# Shaping a minibinder against a JAB domain-containing protein

The target is a JAB domain-containing protein from the archaeon Thermosphaera aggregans, and the sequence shown may be just one domain of it. The binder has 90 residues.

Target: MKYIEEISNKYTRRIGLLYRSILFVEDFIEDAECENVYVEPLNETLLINPVNCAGEVDNSVNHYSSIYELNVRISPVNRSFKELYMDIVKLYAEGLRPVIRSKLSLTIENRLEYFMGVTPKGVGFLLEGDVEKVRIPWVNTVLTVHTHPEEHPFPSLTDLETMVGSFTSRGIAHGIEAYTAGLIIYRVKPITLEELLFIKNIKKKNPFSYLNELGKVDSIRIAYL

Starting binder: MVTVDAAVEAAKILGRLAILFADPDGSDRYILKIFKRANPSEEFALYRIRLYRNGEKVESVGADDEAALRRELEDFFSRLSGYKARIAST

Folding the sequences together gives this model.
């Protein structure tokens, strides 16, 4: 596996901010026991509007703002935090997808696979290598995407394993770029044990047709690009 | 059948787990929620365990490590032994 380049720009930094905001809200909601949290992520500042919290708000804000390296302020903002998951996919599509798709001809012609990821701190990276000989470090990444030599972006068994490992480690998305399209599988809330076990059973049935089964999982969504 | 061992492992791996304990006729229900915090502190234990009875929180306890989590879960499972346990969605 060969490190090709670092991609650090407004898109990767925004993805990192949105990710840390998501993790903050997911943990904050659990401890403060809020009915909902509205958000507005700005440059390293997260505005929150927590609604109907049974737990201690100020202590939870202080704790999780330190962990996720955010300046958190309470404000009457009204945007649902649930929009942030899809926004990460949109930022990938707008700012990062052109970069990895520029490598697709090398994948098709030379069987060189390319892997892209973004870290929680907003650092993008691009790797080149043989997927069968390379362990992809899906832990500590917001999203991972790789090129596929086949015509359509159907996930392999390896893709499913990477996706499961990523979601278990709180990653947001795993994607495949192929000739005809890109496919991004992303989560919209913490994955449950029942969902994890259901996904693992798909791998044993029919790997070619599992997209329909993935569509049944409440915590995930499938986007074609 | 949900066991203490399985619950500890699931909580370690996923950081979140809910267990439903329902009496045989379904008239009384407990939900035990386990949450693993990203970073523990003196004020925030590594694991937080909350018990809800029919939707109302009735207990909340912290556990500083896996051994403490196991002891707390053994206590909850023992006190709820008359109920059927299964993994629940949140």
């Amino acid at each position: 596996m060969k490190y090709i380049e670092e991609i650090s720009n407004k898109y990767t930094r925004r993805i990192g901010l949105l990710y840390r905001s998501i993790l903050f809200v997911e943990d904050f909601i659990e401890d403060a026991e809020c009915e909902n949290v509205y958000v507005e992520p700005l440059n390293e500042t997260l505005l929150i509007n927590p609604v109907n919290c049974a737990g201690e708000v100020d202590n939870s804000v202080n704790h999780y703002s330190s962990i996720y390296e955010l300046n958190v302020r309470i404000s009457p903002v009204n945007r649902s935090f649930k929009e942030l998951y899809m926004d990460i996919v949109k930022l990938y599509a707008e700012g990062l997808r052109p970069v990895i798709r520029s490598k697709l001809s090398l994948t098709i012609e030379n069987r060189l696979e390319y892997f892209m990821g973004v870290t929680p701190k907003g650092v993008g990276f691009l790797l080149e290598g043989d997927v069968e000989k390379v362990r992809i470090p899906w832990v500590n990444t917001v999203l991972t995407v790789h090129t596929h030599p086949e015509e359509h972006p159907f996930p392999s068994l390896t893709d499913l394993e990477t996706m499961v490992g990523s979601f278990t480690s709180r990653g947001i998305a795993h994607g495949i770029e192929a000739y005809t399209a890109g496919l991004i599988i992303y989560r919209v809330k913490p994955i449950t044990l029942e969902e994890l076990l259901f996904i693992k059973n798909i791998k044993k049935k029919n790997p070619f047709s599992y997209l329909n089964e993935l569509g049944k999982v409440d915590s995930i969504r499938i986007a074609y690009l | 059948m949900v066991t203490v061992d399985a619950a500890v492992e699931a909580a370690k791996i996923l950081g979140r787990l809910a267990i439903l304990f329902a009496d045989p006729d379904g008239s009384d229900r407990y939900i035990l929620k386990i949450f693993k915090r990203a970073n523990p502190s003196e004020e925030f234990a590594l694991y937080r365990i909350r018990l809800y009875r029919n939707g109302e929180k009735v207990e909340s306890v912290g556990a500083d490590d896996e051994a403490a989590l196991r002891r707390e879960l053994e206590d909850f499972f023992s006190r709820l032994s008359g109920y059927k346990a299964r993994i629940a969605s949140t």

The target's site is mostly helical. It includes an acidic stretch (Glu26, Asp27, Glu30, Asp31, Glu33), a patch around His63, Tyr64 and Ile67, and another around Thr168, Leu193 and Leu196.

All structures and changes in binding described here are computed, and no measurement has confirmed them. Each mutant is built from and compared with the incumbent, the best design so far.

## Phe44 to Ile

What happens when Phe44, in a binder loop, becomes Ile?

Result: Predicted affinity decreases. The ring lies against the target's Asp31, Asn59 and His63, whereas Ile reaches only His63, suggesting that a broad side chain fits better. The binder's Arg48 also loses its bonds to target Glu30, and new contacts elsewhere do not compensate.

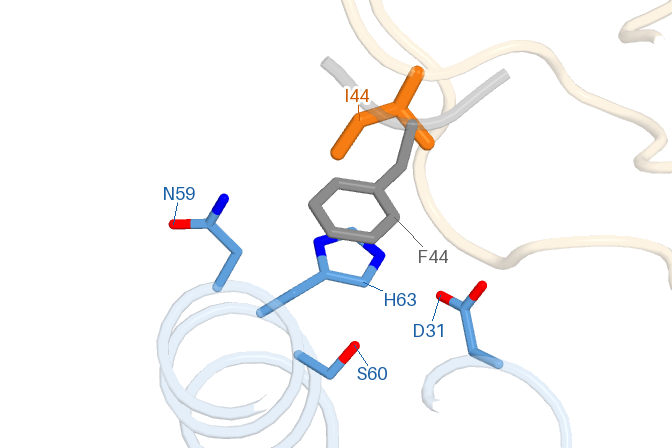
Phe44 to Ile beside target Asp31, Asn59 and His63, with the old side chain gray, the new one orange and target residues blue. In every panel, a dashed line is a polar contact in that particular model; some don't hold up in repeat predictions, and the text doesn't count them.

## Leu14 to Asn and Arg37 to Met

How does the binder fare with Asn replacing Leu14 in its first helix and Met replacing Arg37 in a loop?

Result: The mutant ranks far lower, and its placement is uncertain. In the incumbent, Leu14 nestles against target Thr168, Leu193 and Leu196, while Arg37 forms a salt bridge with target Asp31. Polar Asn should suit that greasy patch poorly, and Met has no charge, so either could be responsible.

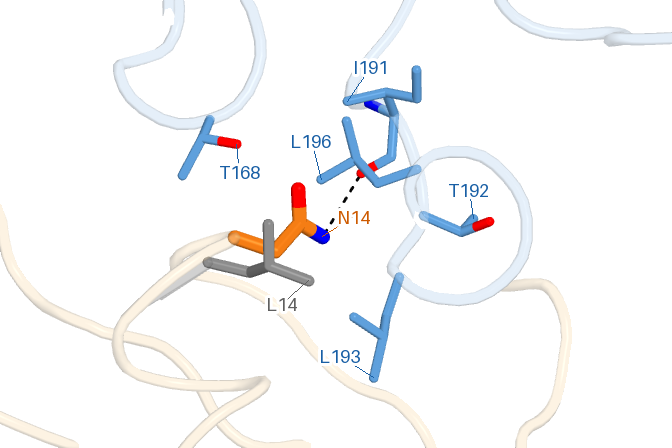
Leu14 to Asn, with target Thr168, Leu193 and Leu196.

## Asn39 to Glu and Arg48 to Leu

What if the binder's loop residue Asn39 becomes Glu and Arg48, on its third strand, becomes Leu?

Result: Predicted affinity decreases sharply, with no reliable model of the complex. Asn39 ordinarily touches target Ile67 and makes a backbone hydrogen bond to target His63. Arg48 pairs with target Glu30 and Asp31. Both mutations make the binder more negative near an acidic surface, a plausible cost that cannot be divided between them.

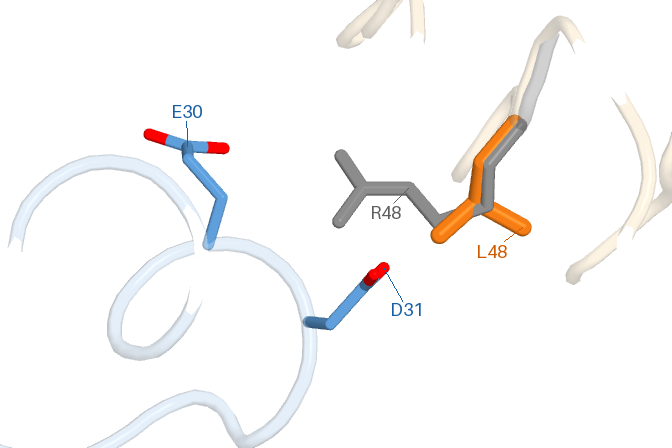
Arg48 to Leu, overlaid on the earlier design's pose, with target Glu30 and Asp31.

## Phe35 to Leu and Arg50 to His

Where do Phe35 to Leu, on the binder's second strand, and Arg50 to His, on its third, leave the design?

Result: It ranks much lower and cannot be positioned with confidence. The original Phe35 covers target Asp27, Glu30 and Asp31. Arg50 hydrogen-bonds to the backbone of the last two and forms a salt bridge with target Glu33. Leu is smaller than Phe, and His is shorter than Arg and mostly neutral, so both may matter.

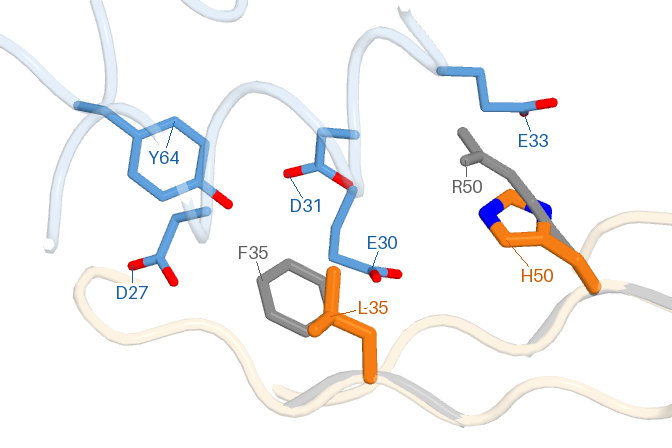
Phe35 to Leu and Arg50 to His, overlaid on the earlier pose, with target Asp27, Glu30, Asp31 and Glu33.

## Arg16 to Gln and Arg37 to Tyr

What follows when Arg16, on the binder's first strand, becomes Gln and its loop residue Arg37 becomes Tyr?

Result: A large decrease in predicted affinity follows, and the binding geometry is unresolved. Arg16 normally contacts target Glu26 and Pro190 and pairs with Asp27, though it sits near the target's like-charged Arg170. Losing that salt bridge along with the one from Arg37 to target Asp31 probably outweighs any relief from repulsion.

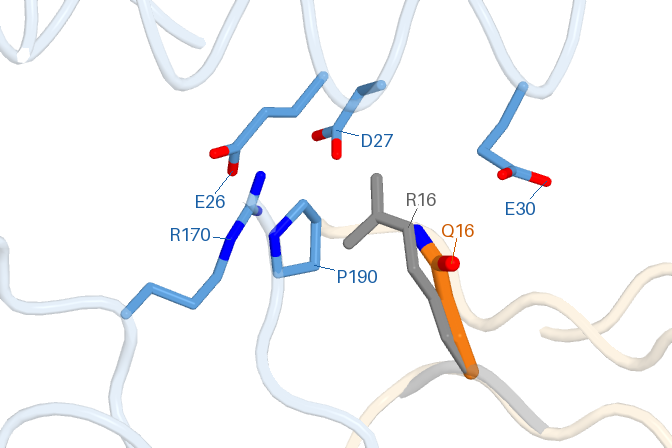
Arg16 to Gln, overlaid on the earlier pose, with target Glu26, Asp27, Arg170 and Pro190.

## Ala38 to Pro

What does Pro do in place of Ala38 in a binder loop?

Result: Predicted affinity increases, and this mutant becomes the incumbent. Ala touches only target Ile67, while Pro also meets Tyr64. Its ring adds nonpolar surface and restricts the backbone, which may hold the loop in a useful shape.

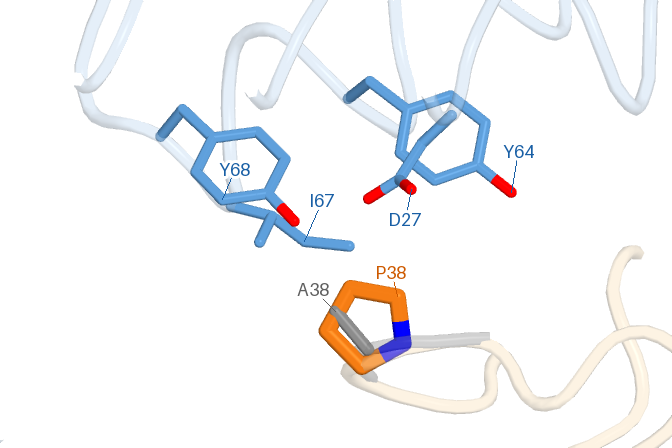
Ala38 to Pro, with target Asp27, Tyr64, Ile67 and Tyr68.

## Glu43 to Thr and Arg50 to Phe

Suppose the binder's loop residue Glu43 becomes Thr and its strand residue Arg50 becomes Phe: what then?

Result: The mutant ranks far lower, without a dependable bound arrangement. Glu43 only grazes target Asn59, whereas Arg50 bonds with target Glu30, Asp31 and Glu33. Phe can supply neither the charge nor those hydrogen bonds, making it the likelier cause, though it is not tested alone.

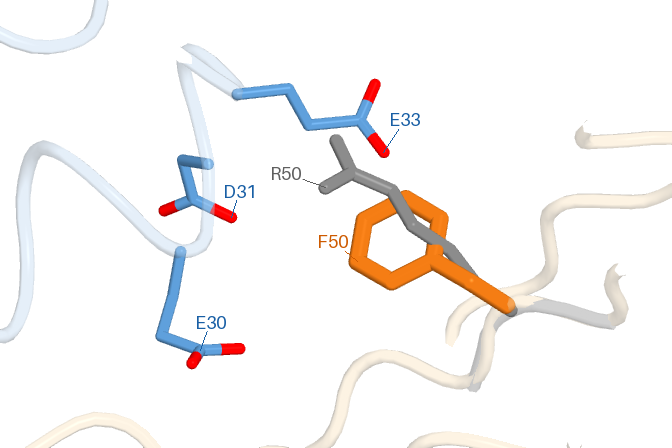
Arg50 to Phe, overlaid on the earlier pose, with target Glu30, Asp31 and Glu33.

## Phe35 to Leu

What is the effect of the binder's Phe35 to Leu by itself?

Result: Predicted affinity decreases steeply. Leu still meets target Glu30 and Asp31 but misses Asp27. Binder Arg16 and Arg48 lose salt bridges to target Glu30 and Asp31, respectively, and Pro38 leaves target Tyr64. The aromatic ring seems to support its neighbours' contacts as well as making its own.

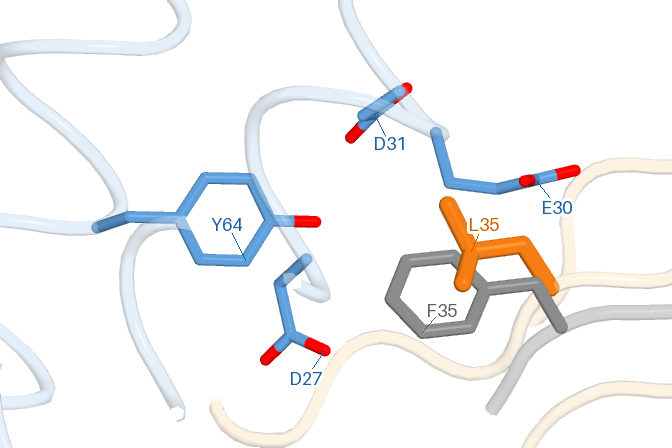
Phe35 to Leu, with target Asp27, Glu30, Asp31 and Tyr64.

## Ile13 to Leu, Ala22 to Ile, Asn39 to Ile and Arg86 to Lys

How do Ile13 to Leu in the binder's first helix, Asn39 to Ile in a loop, and the strand mutations Ala22 to Ile and Arg86 to Lys play out together?

Result: The mutant ranks higher, and all four carry forward. Leu13 settles against target Thr168, which Ile only brushed. Ile39 keeps the backbone hydrogen bond to target His63 and offers target Ile67 a nonpolar partner. Binder positions 22 and 86 have no lasting target contact. Better packing is a reasonable explanation, but no single mutation can take the credit.

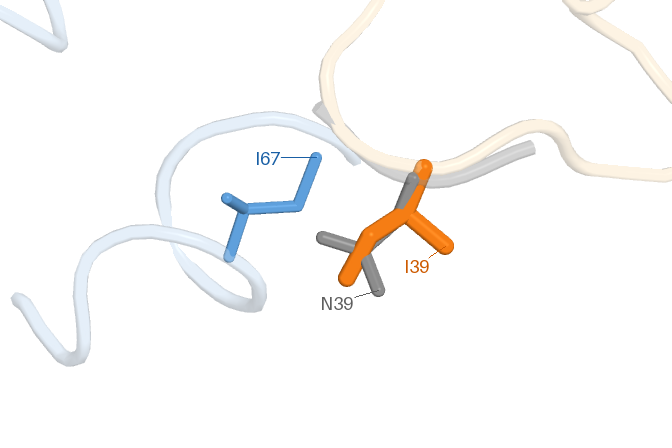
Asn39 to Ile, with target Ile67.

## Phe35 to Leu with Leu13 and Ile39 present

How does the binder's Phe35 to Leu behave in this new background?

Result: It ranks lower than the incumbent. Leu merely skims target Asp27, Glu30 and Asp31, where Phe sits snugly, and the salt bridge from binder Arg16 to target Glu30 disappears again. Leu appears too small to fill the space.

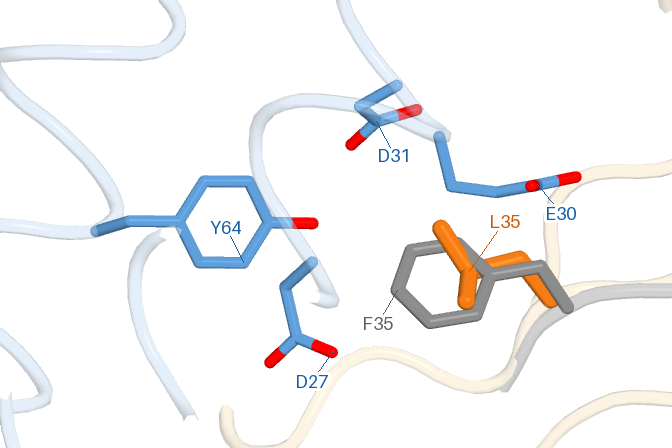
Phe35 to Leu, shown among target Asp27, Glu30, Asp31 and Tyr64.

## Thr90 to Val

What comes of changing the binder's last residue, Thr90, to Val?

Result: Predicted affinity is essentially unchanged, so Thr stays. Neither side chain steadily touches the target. The binder's Arg48 and Arg50 shift their bonds among the target's acidic residues, with no evident net benefit.

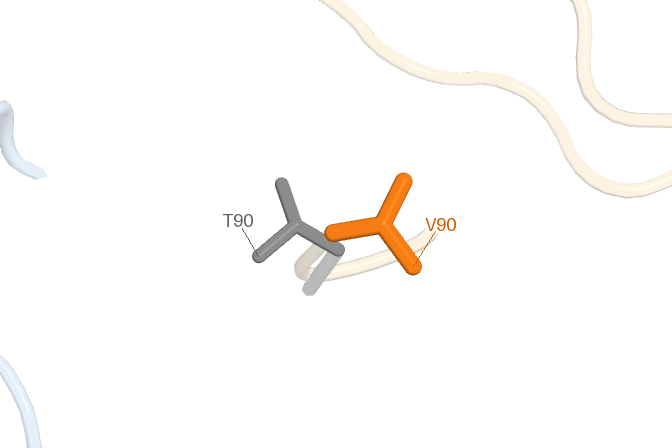
Thr90 to Val, with no target residue near enough to draw.

## Ser41 to Thr

And if Ser41, in a binder loop, becomes Thr?

Result: The two designs rank about level, and the incumbent remains. Both residues make only glancing contact with target His63, so the added methyl group apparently finds little to do.

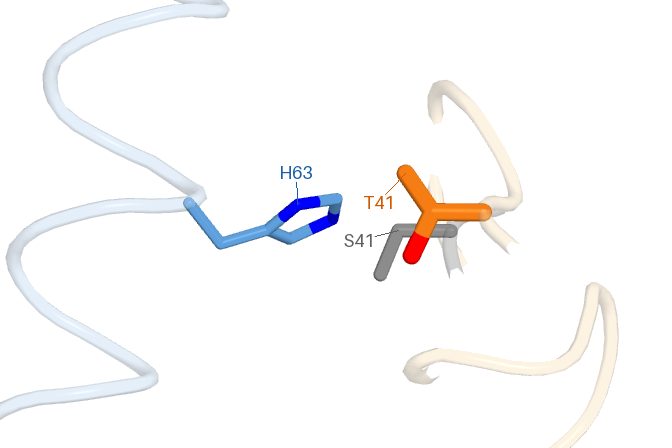
Ser41 to Thr, with target His63.

## Ala7 to Leu and Phe35 to Leu

What happens when Ala7 to Leu, in the binder's first helix, accompanies Phe35 to Leu?

Result: Predicted affinity decreases. Binder position 7 has no steady target contact with either residue. Leu35 again sits loosely over target Asp27, Glu30 and Asp31, and binder Arg16 and Arg48 lose salt bridges to Glu30. This resembles Phe35 to Leu alone, pointing to the missing ring.

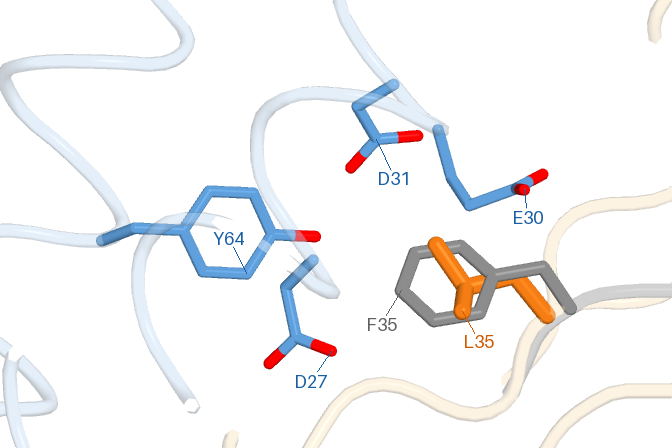
Phe35 to Leu, beside target Asp27, Glu30, Asp31 and Tyr64.

## Leu13 to Thr, Ile39 to Val, Arg48 to Ile and Arg50 to Lys

Where does the binder rank with Leu13 to Thr in its helix, Ile39 to Val in a loop, and Arg48 to Ile and Arg50 to Lys on its third strand?

Result: It ranks lower. Thr13 scarcely reaches target Thr168, while Val39 preserves the contacts of Ile. Ile48 gives up the salt bridges to target Glu30 and Asp31. Lys50 still pairs with target Glu33 but drops the hydrogen bond to the Asp31 backbone. The cost may be shared, and the charge on Lys may help explain why a bound arrangement survives.

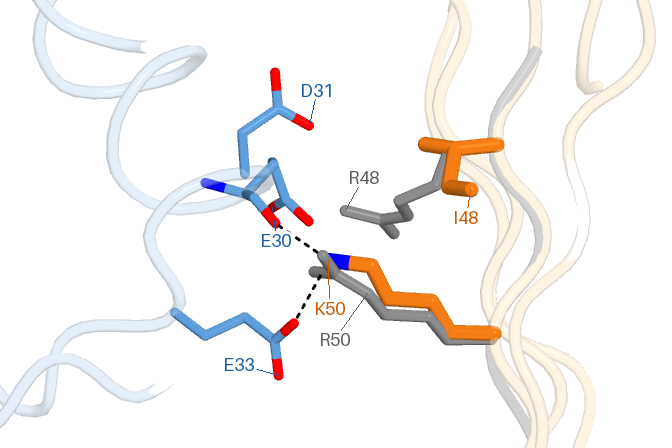
Arg50 to Lys and Arg48 to Ile, with target Glu30, Asp31 and Glu33.

## Ala6 to Glu and Ile87 to Pro

What do Ala6 to Glu, in the binder's first helix, and Ile87 to Pro, on its fifth strand, bring?

Result: Predicted affinity increases, and both mutations are kept. Pro87 retains the contact with target Leu193 and adds Glu194, while binder position 6 stays clear of the target. Elsewhere, binder Pro38 gains contact with target Tyr64 and Leu13 slips off target Thr168. Pro87 is the more direct candidate, but these mixed changes do not settle the cause.

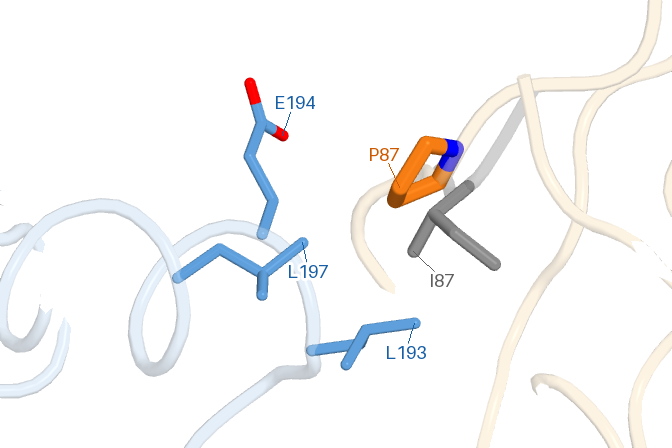
Ile87 to Pro, with target Leu193, Glu194 and Leu197.

## The resulting design

This last mutant is the best overall, ranking far higher than the start, with a confidently modelled interface. It carries Ala6 to Glu, Ile13 to Leu, Ala22 to Ile, Ala38 to Pro, Asn39 to Ile, Arg86 to Lys and Ile87 to Pro.

Final binder: MVTVDEAVEAAKLLGRLAILFIDPDGSDRYILKIFKRPIPSEEFALYRIRLYRNGEKVESVGADDEAALRRELEDFFSRLSGYKAKPAST

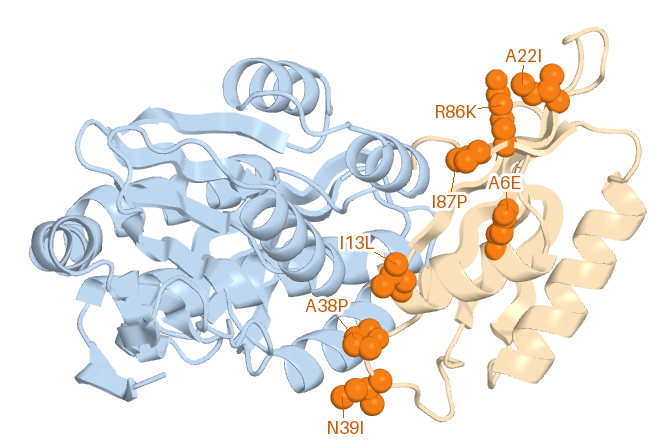
The whole final complex, with the target pale blue, the binder pale orange and side chains that differ from the start as orange spheres.

## What this target wants

Against the target's acidic stretch, the predictions favor Arg at binder positions 16, 37, 48 and 50, supported by Tyr52 and Lys57 at target Glu33. Every mutant that removes one of these positive charges ranks lower, though each carries other mutations too.

They favor aromatic rings at binder positions 35 and 44, Pro38 against target Tyr64 and Ile67, and a nonpolar residue such as Ile at binder position 39. Around target Leu193, the preferred design presents nonpolar Ala10, Leu14, Leu17 and Pro87.

The predictions argue against shrinking either Phe or stripping positive charge from the binding face and, less directly, against a polar residue at binder position 14.